Target, the chaperone modulatory protein CbpM from Gammaproteobacteria: MMSTLVRITVSEFCEQEGLSRRTVAELVECDVARPLNEGSAADWQFDATGVHWMKRAIRLQRDFELDWVTVATMIDLLRQRERLLKENQNLRRQLGRFLKSEEH

Starting nanobody (VHH): QVQLVESGGGLVQAGGSLRLSCAVSGRTLSDYWYGWFRQAPGKEREFVAGISGRSGYSYVADSAKGRFTISRDNAKNSVYLQMDSLKPEDTALYYCAALKSGGPGDGDSASGYQYWGQGTQVTVSS

The site centred on a CbpM helix carrying Arg21, Arg22, Ala25, Glu26 and Glu29. The nanobody's CDR2 met Glu29 and a largely nonpolar patch formed by target Val10, Ala25 and Trp44, while its glycine-rich CDR3 gathered around Arg22. Residues are numbered sequentially along each chain, with no antibody numbering scheme. All structures and binding effects here were estimated by computation and would have to be confirmed by experiment. Each variant was made from the best design so far, called the parent sequence.

G102A added a methyl group to a CDR3 glycine whose backbone hydrogen-bonded to target Glu26. The mutation was predicted to be severely damaging. No reliable binding pose emerged, perhaps because the loop needed glycine's small size or backbone freedom there.

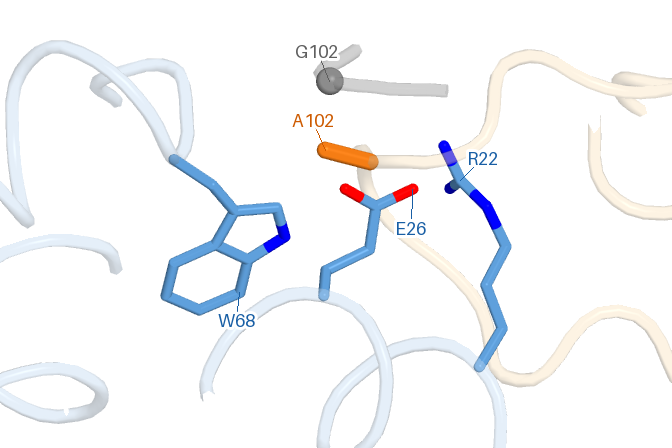
G102A is laid onto the parent's pose near target Arg22, Glu26 and Trp68, with the old side chain gray, the new one orange and target residues blue. Throughout, dashed lines are the polar contacts of just the one model drawn; the description keeps to bonds found in a majority of the models.

R54Y replaced a CDR2 arginine that lay against target Glu29. This variant was far inferior by the score and could not be placed with confidence. Losing a positive charge beside the glutamate was a plausible cause.

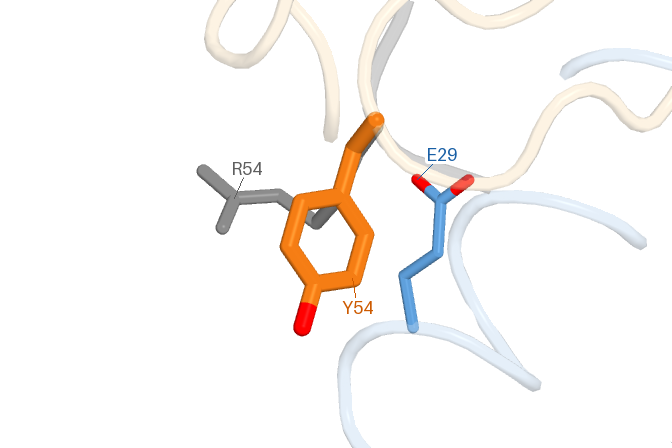
R54Y is laid onto the parent's pose beside target Glu29.

S55Y and Y57D changed two CDR2 residues together. Ser55 had hydrogen-bonded to target Glu29, while Tyr57 had covered target Val10, Arg21, Ala25 and Trp44 and hydrogen-bonded to Asp43. The pair was predicted to be damaging, and the pose became uncertain. Either bulk beside Glu29 or a charge on the nonpolar patch could have been responsible.

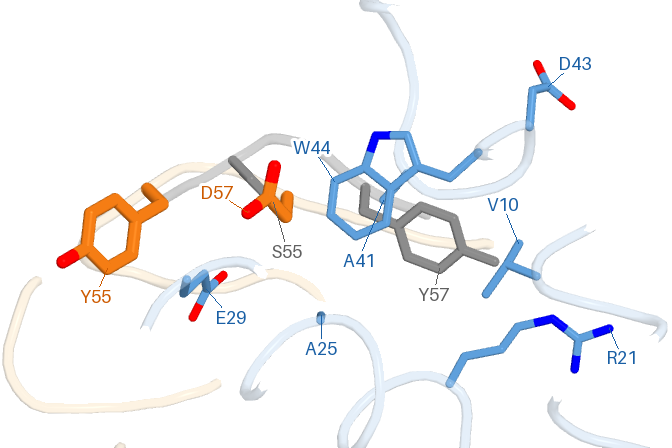
S55Y and Y57D are shown with target Val10, Ala25, Glu29, Asp43 and Trp44.

Y57F removed only the hydroxyl from that tyrosine, the partner of target Asp43. It was predicted to be advantageous and entered the parent sequence. Phe57 rested on target Ala25 and Trp44, while binder Arg54 and Tyr59 gained hydrogen bonds to the backbones of Glu29 and Arg22, respectively. Releasing the polar tether may have let CDR2 settle better against the helix.

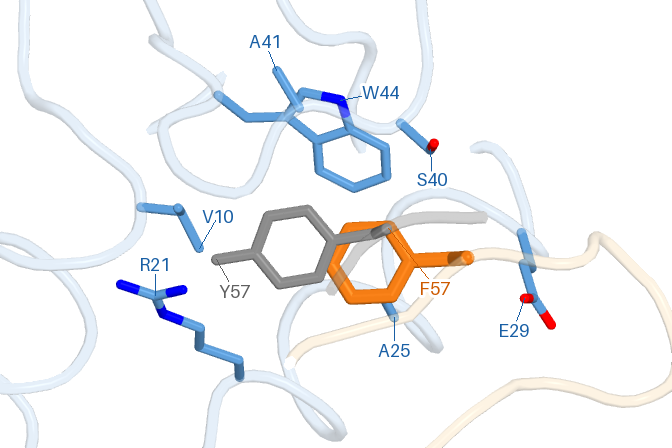
Y57F is shown with target Val10, Arg21, Ala25 and Trp44.

S58T altered a CDR2 serine that had no lasting contact with the target. The variant was inferior by the score. Thr58 made no steady contact either, and binder Tyr59 lost its hydrogen bond to the Arg22 backbone, suggesting an indirect effect on the neighbouring residue.

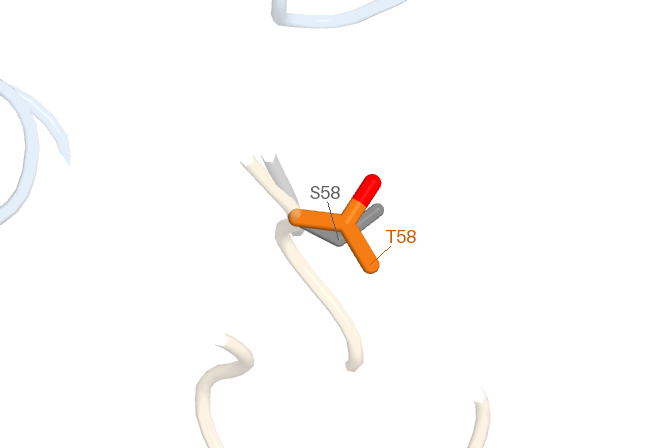
S58T is shown with no target residue close enough to draw.

R54Y was tried again on the Phe57 parent, where Arg54 formed both a salt bridge with target Glu29 and a hydrogen bond to its backbone. The prediction was again one of severe damage, with no dependable pose. Tyrosine could not supply the charge pairing, which probably mattered in both backgrounds.

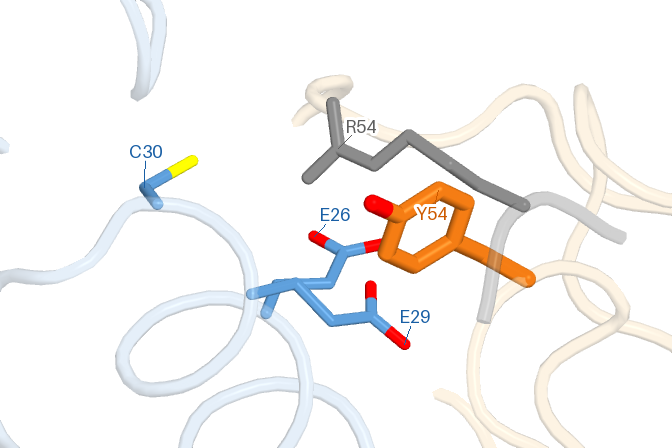
R54Y is shown near target Glu26, Glu29 and Cys30.

S58T was next combined with Y59D. Ser58 had no stable partner, whereas Tyr59 leaned on target Arg21 and bonded to the Arg22 backbone. The pair was superior by the score, and both mutations were carried forward. Asp59 formed a salt bridge with Arg21, and the Thr58 backbone hydrogen-bonded to the same arginine. Binder Phe57 also reached Val10 and the Asp106 backbone bonded to Ser20, although binder Trp33 and Asp108 lost touch with Ala25 and Ser20, respectively. Since S58T alone had been unfavorable, the new charge pair was the likelier source of the gain.

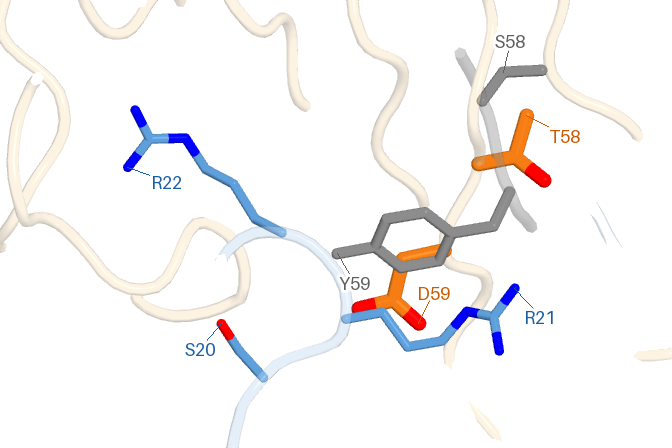
S58T and Y59D are shown with target Ser20, Arg21 and Arg22.

D106N neutralized a CDR3 aspartate that touched target Ser20 and bonded to it through the backbone. It was predicted to be tolerated, with no real gain, and was not kept. Asn106 made the same contacts, so the charge appeared unimportant.

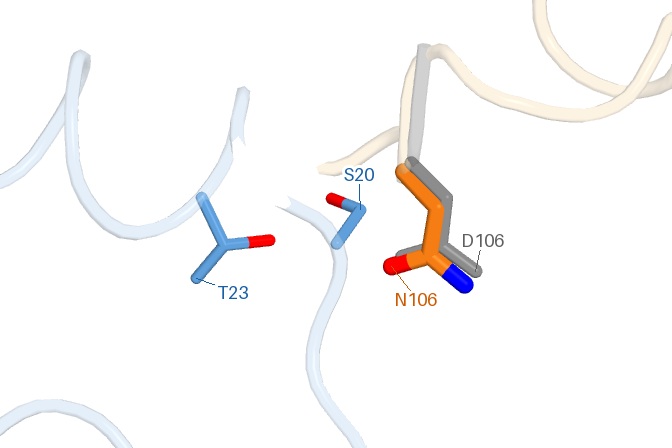
D106N is shown beside target Ser20 and Thr23.

S101G removed a CDR3 side chain that only grazed target Arg22, Glu26 and Glu29. The result was far inferior by the score and had no well-defined pose. Such faint contacts did not explain the loss, though serine may have helped hold the loop's shape.

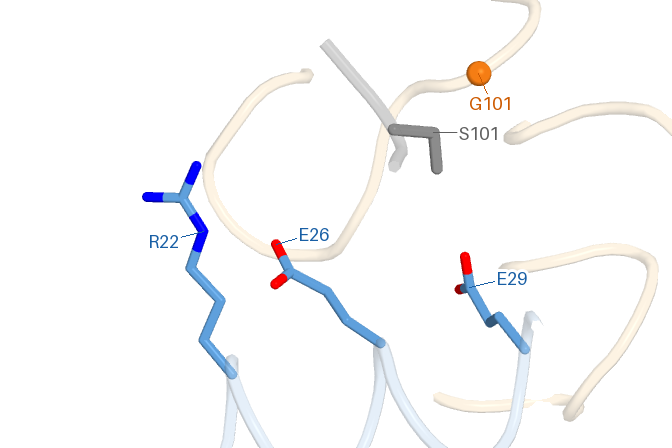
S101G is shown with target Arg22, Glu26 and Glu29.

G103L and G107L put two leucines into CDR3, where the Gly103 backbone bonded to target Arg22 and Gly107 merely brushed it. Together they were predicted to be highly damaging. The nanobody could not be positioned reliably, possibly because of crowding, but neither leucine could be singled out.

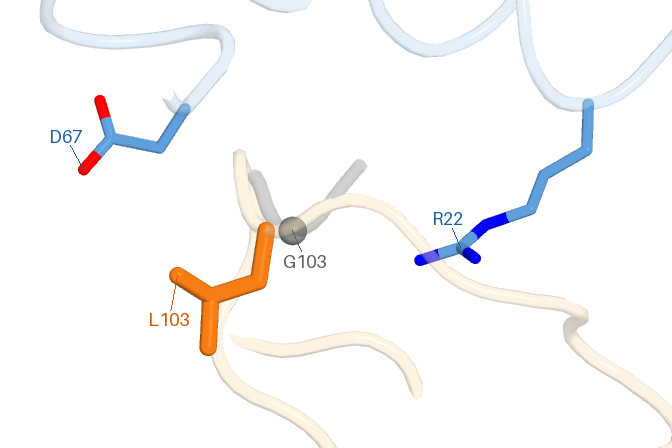
G103L is shown near target Arg22 and Asp67.

F57Y restored the hydroxyl to a ring that now contacted target Val10, Arg21, Ala25, Ala41 and Trp44. By the score, it was far inferior to the parent sequence. Tyr57 kept those contacts and hydrogen-bonded to Arg21, but the backbone bonds from binder Thr58 to Arg21 and from Asp106 to Ser20 disappeared. The hydroxyl may have drawn Arg21 out of a more useful arrangement.

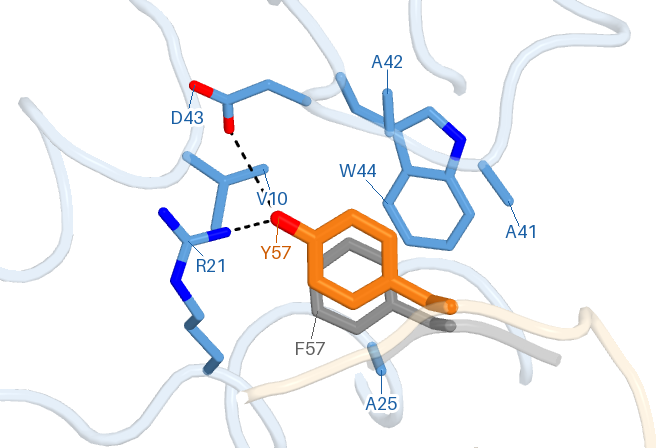
F57Y is shown with target Val10, Arg21, Ala25, Ala41 and Trp44.

L99K and S101I changed a CDR3 leucine lying against target Arg22 and the serine that skimmed the helix. This variant was predicted to be severely damaging and gave no trustworthy pose. Lysine might have repelled Arg22, or isoleucine might have distorted the loop.

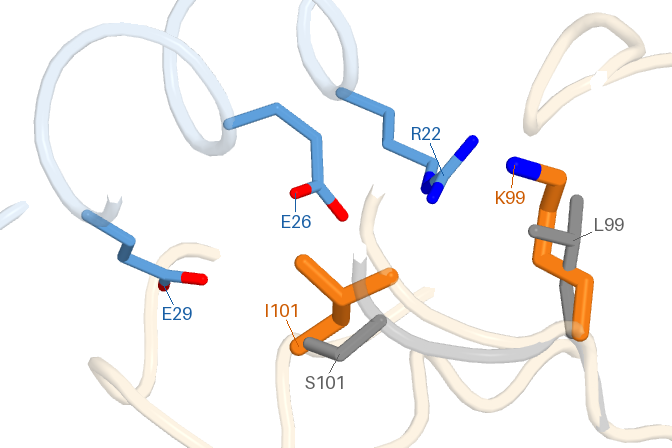
L99K and S101I are laid onto the parent's pose near target Arg22, Glu26 and Glu29.

G103A and D106G altered two CDR3 residues whose backbones bonded to target Arg22 and Ser20, respectively. The pair scored about level with the parent sequence, which was retained. Both hydrogen bonds survived, as might be expected of interactions needing no particular side chain, although Gly106 no longer packed against Ser20.

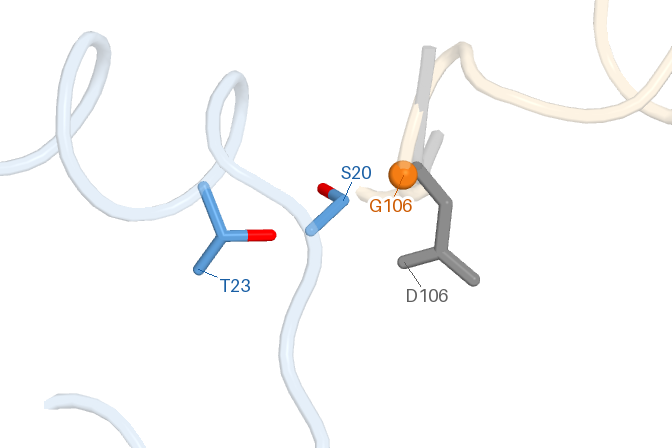
D106G is shown beside target Ser20 and Thr23.

G103V placed a branched side chain on the glycine bonded to target Arg22. It was predicted to be advantageous and joined the parent sequence. Val103 kept the backbone bond, and neighbouring Pro104 gained contacts with target Gln61 and Trp68. The backbone bond to Ser20 passed from binder Asp106 to Gly107. Valine gained no partner itself, so it probably favored a loop shape that widened the interface.

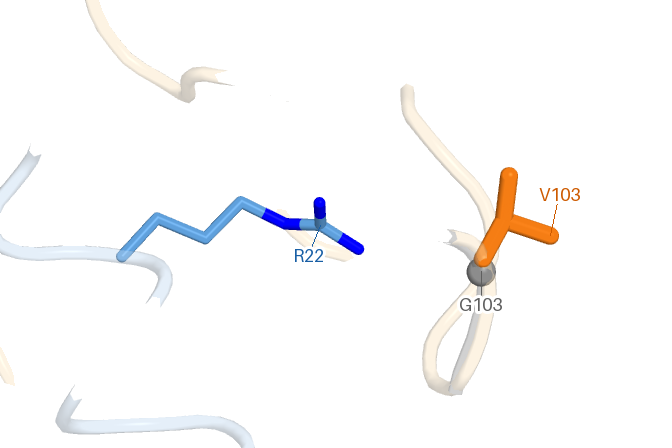
G103V is shown beside target Arg22.

L99V and G112A shortened the leucine against target Arg22 and enlarged a CDR3 glycine with no persistent target contact. They were predicted to be tolerated but offered no advantage and were not adopted. Val99 still met Arg22, and Ala112 found no steady partner.

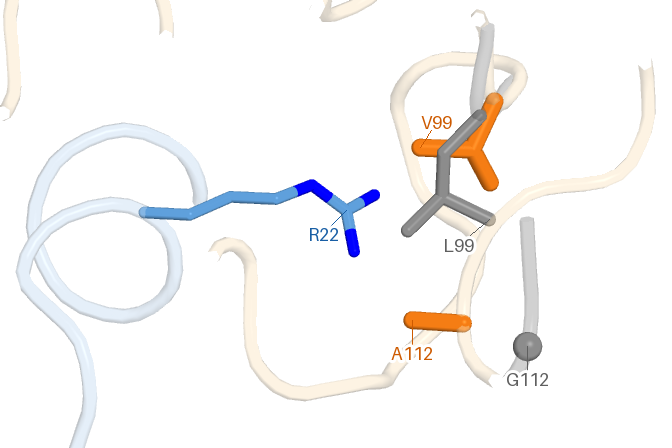
L99V and G112A are shown with target Arg22.

L99V alone changed the same contact with target Arg22. It too was about equal by the score, so Leu99 stayed. Valine preserved the packing, while binder Asp108 replaced Asp106 against Ser20. Either aliphatic side chain seemed adequate alongside the arginine.

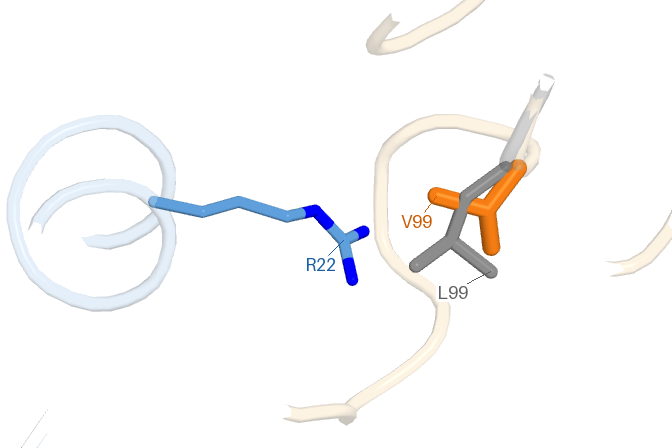
L99V is shown against target Arg22.

P104L and G107D replaced the proline resting on target Gln61, Asp67 and Trp68 and the glycine bonded to Ser20. The combination was predicted to be strongly damaging. The pose shifted, with Leu104 meeting target Gln61, Arg62 and Trp68, and Asp107 meeting Arg22. CDR3 gained other backbone bonds, but in CDR2, Arg54 lost its packing on Glu29, Phe57 left Val10, and Thr58 lost its bond to Arg21. Rearranging one loop apparently came at the other's expense.

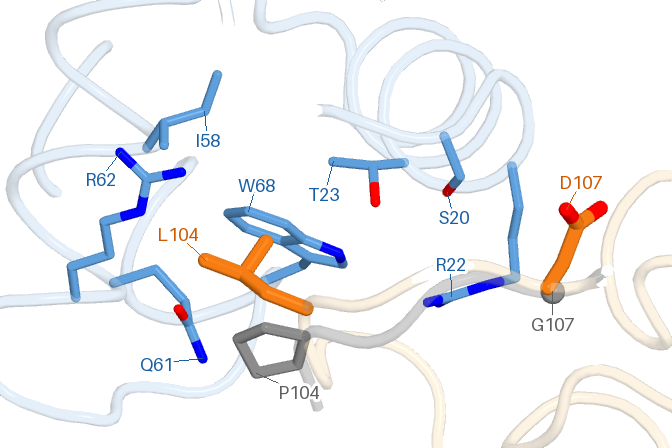
P104L and G107D are shown with the parent laid onto the new pose, near target Ser20, Arg22, Gln61, Arg62 and Trp68.

D59Y and P104S exchanged the aspartate paired with target Arg21 and the proline against Gln61, Asp67 and Trp68. This variant was far inferior by the score. Tyr59 touched Arg21 without a salt bridge, and Ser104 hydrogen-bonded to Gln61 but left Asp67 and Trp68. Binder Thr58 also lost its bond to Arg21, and Asp106 its contact with Ser20. Both mutations could have contributed.

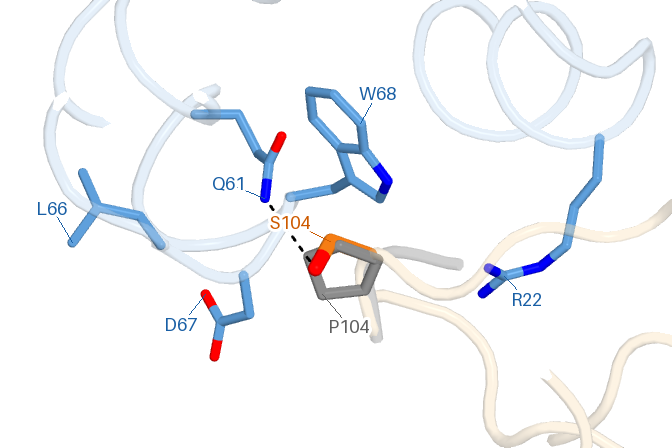
P104S is shown with target Gln61, Asp67 and Trp68.

The best design carried Y57F, S58T, Y59D and G103V. It was far superior to the start by the score, and its interface was modelled with confidence.

Final sequence: QVQLVESGGGLVQAGGSLRLSCAVSGRTLSDYWYGWFRQAPGKEREFVAGISGRSGFTDVADSAKGRFTISRDNAKNSVYLQMDSLKPEDTALYYCAALKSGVPGDGDSASGYQYWGQGTQVTVSS

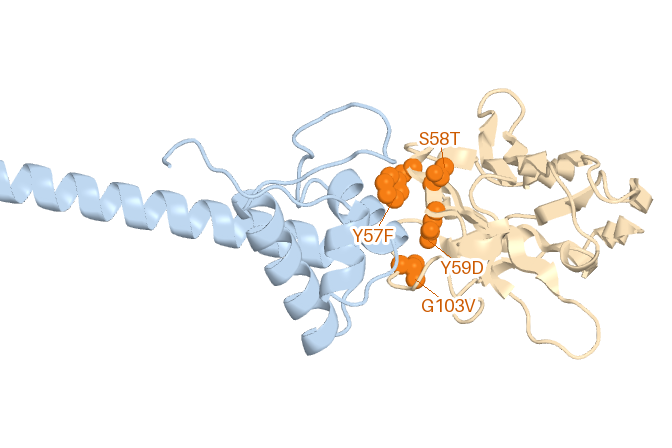
The final complex is shown with the target pale blue, the binder pale orange and the side chains that differ from the start as orange spheres.

In CDR2, the predictions favored phenylalanine at 57 on the target's Val10, Ala25 and Trp44 patch, flanked by complementary charges: Asp59 for target Arg21 and Arg54 for target Glu29. Binder Ser52 and Ser55 added hydrogen bonds to Glu29, and Thr58 was favored only alongside Asp59.

Around target Arg22, they favored packing from binder Trp33 and an aliphatic residue at 99, with backbone hydrogen bonds from positions 100, 103 and 105. Loop shape appeared central to CDR3, where the preferred residues were Ser101, Gly102 bonding to target Glu26 and Trp68, Val103, Pro104 against Gln61 and Trp68, and Gly107 bonding to Ser20. Positions 106 and 112 accepted the substitutions tried. The predictions argued against tyrosine at 54 or 57, glycine at 101 and alanine at 102. On the weaker evidence of paired mutations, they also discouraged bulk at 55 or 101, charge at 57 or 99, and replacing Pro104 or Gly107.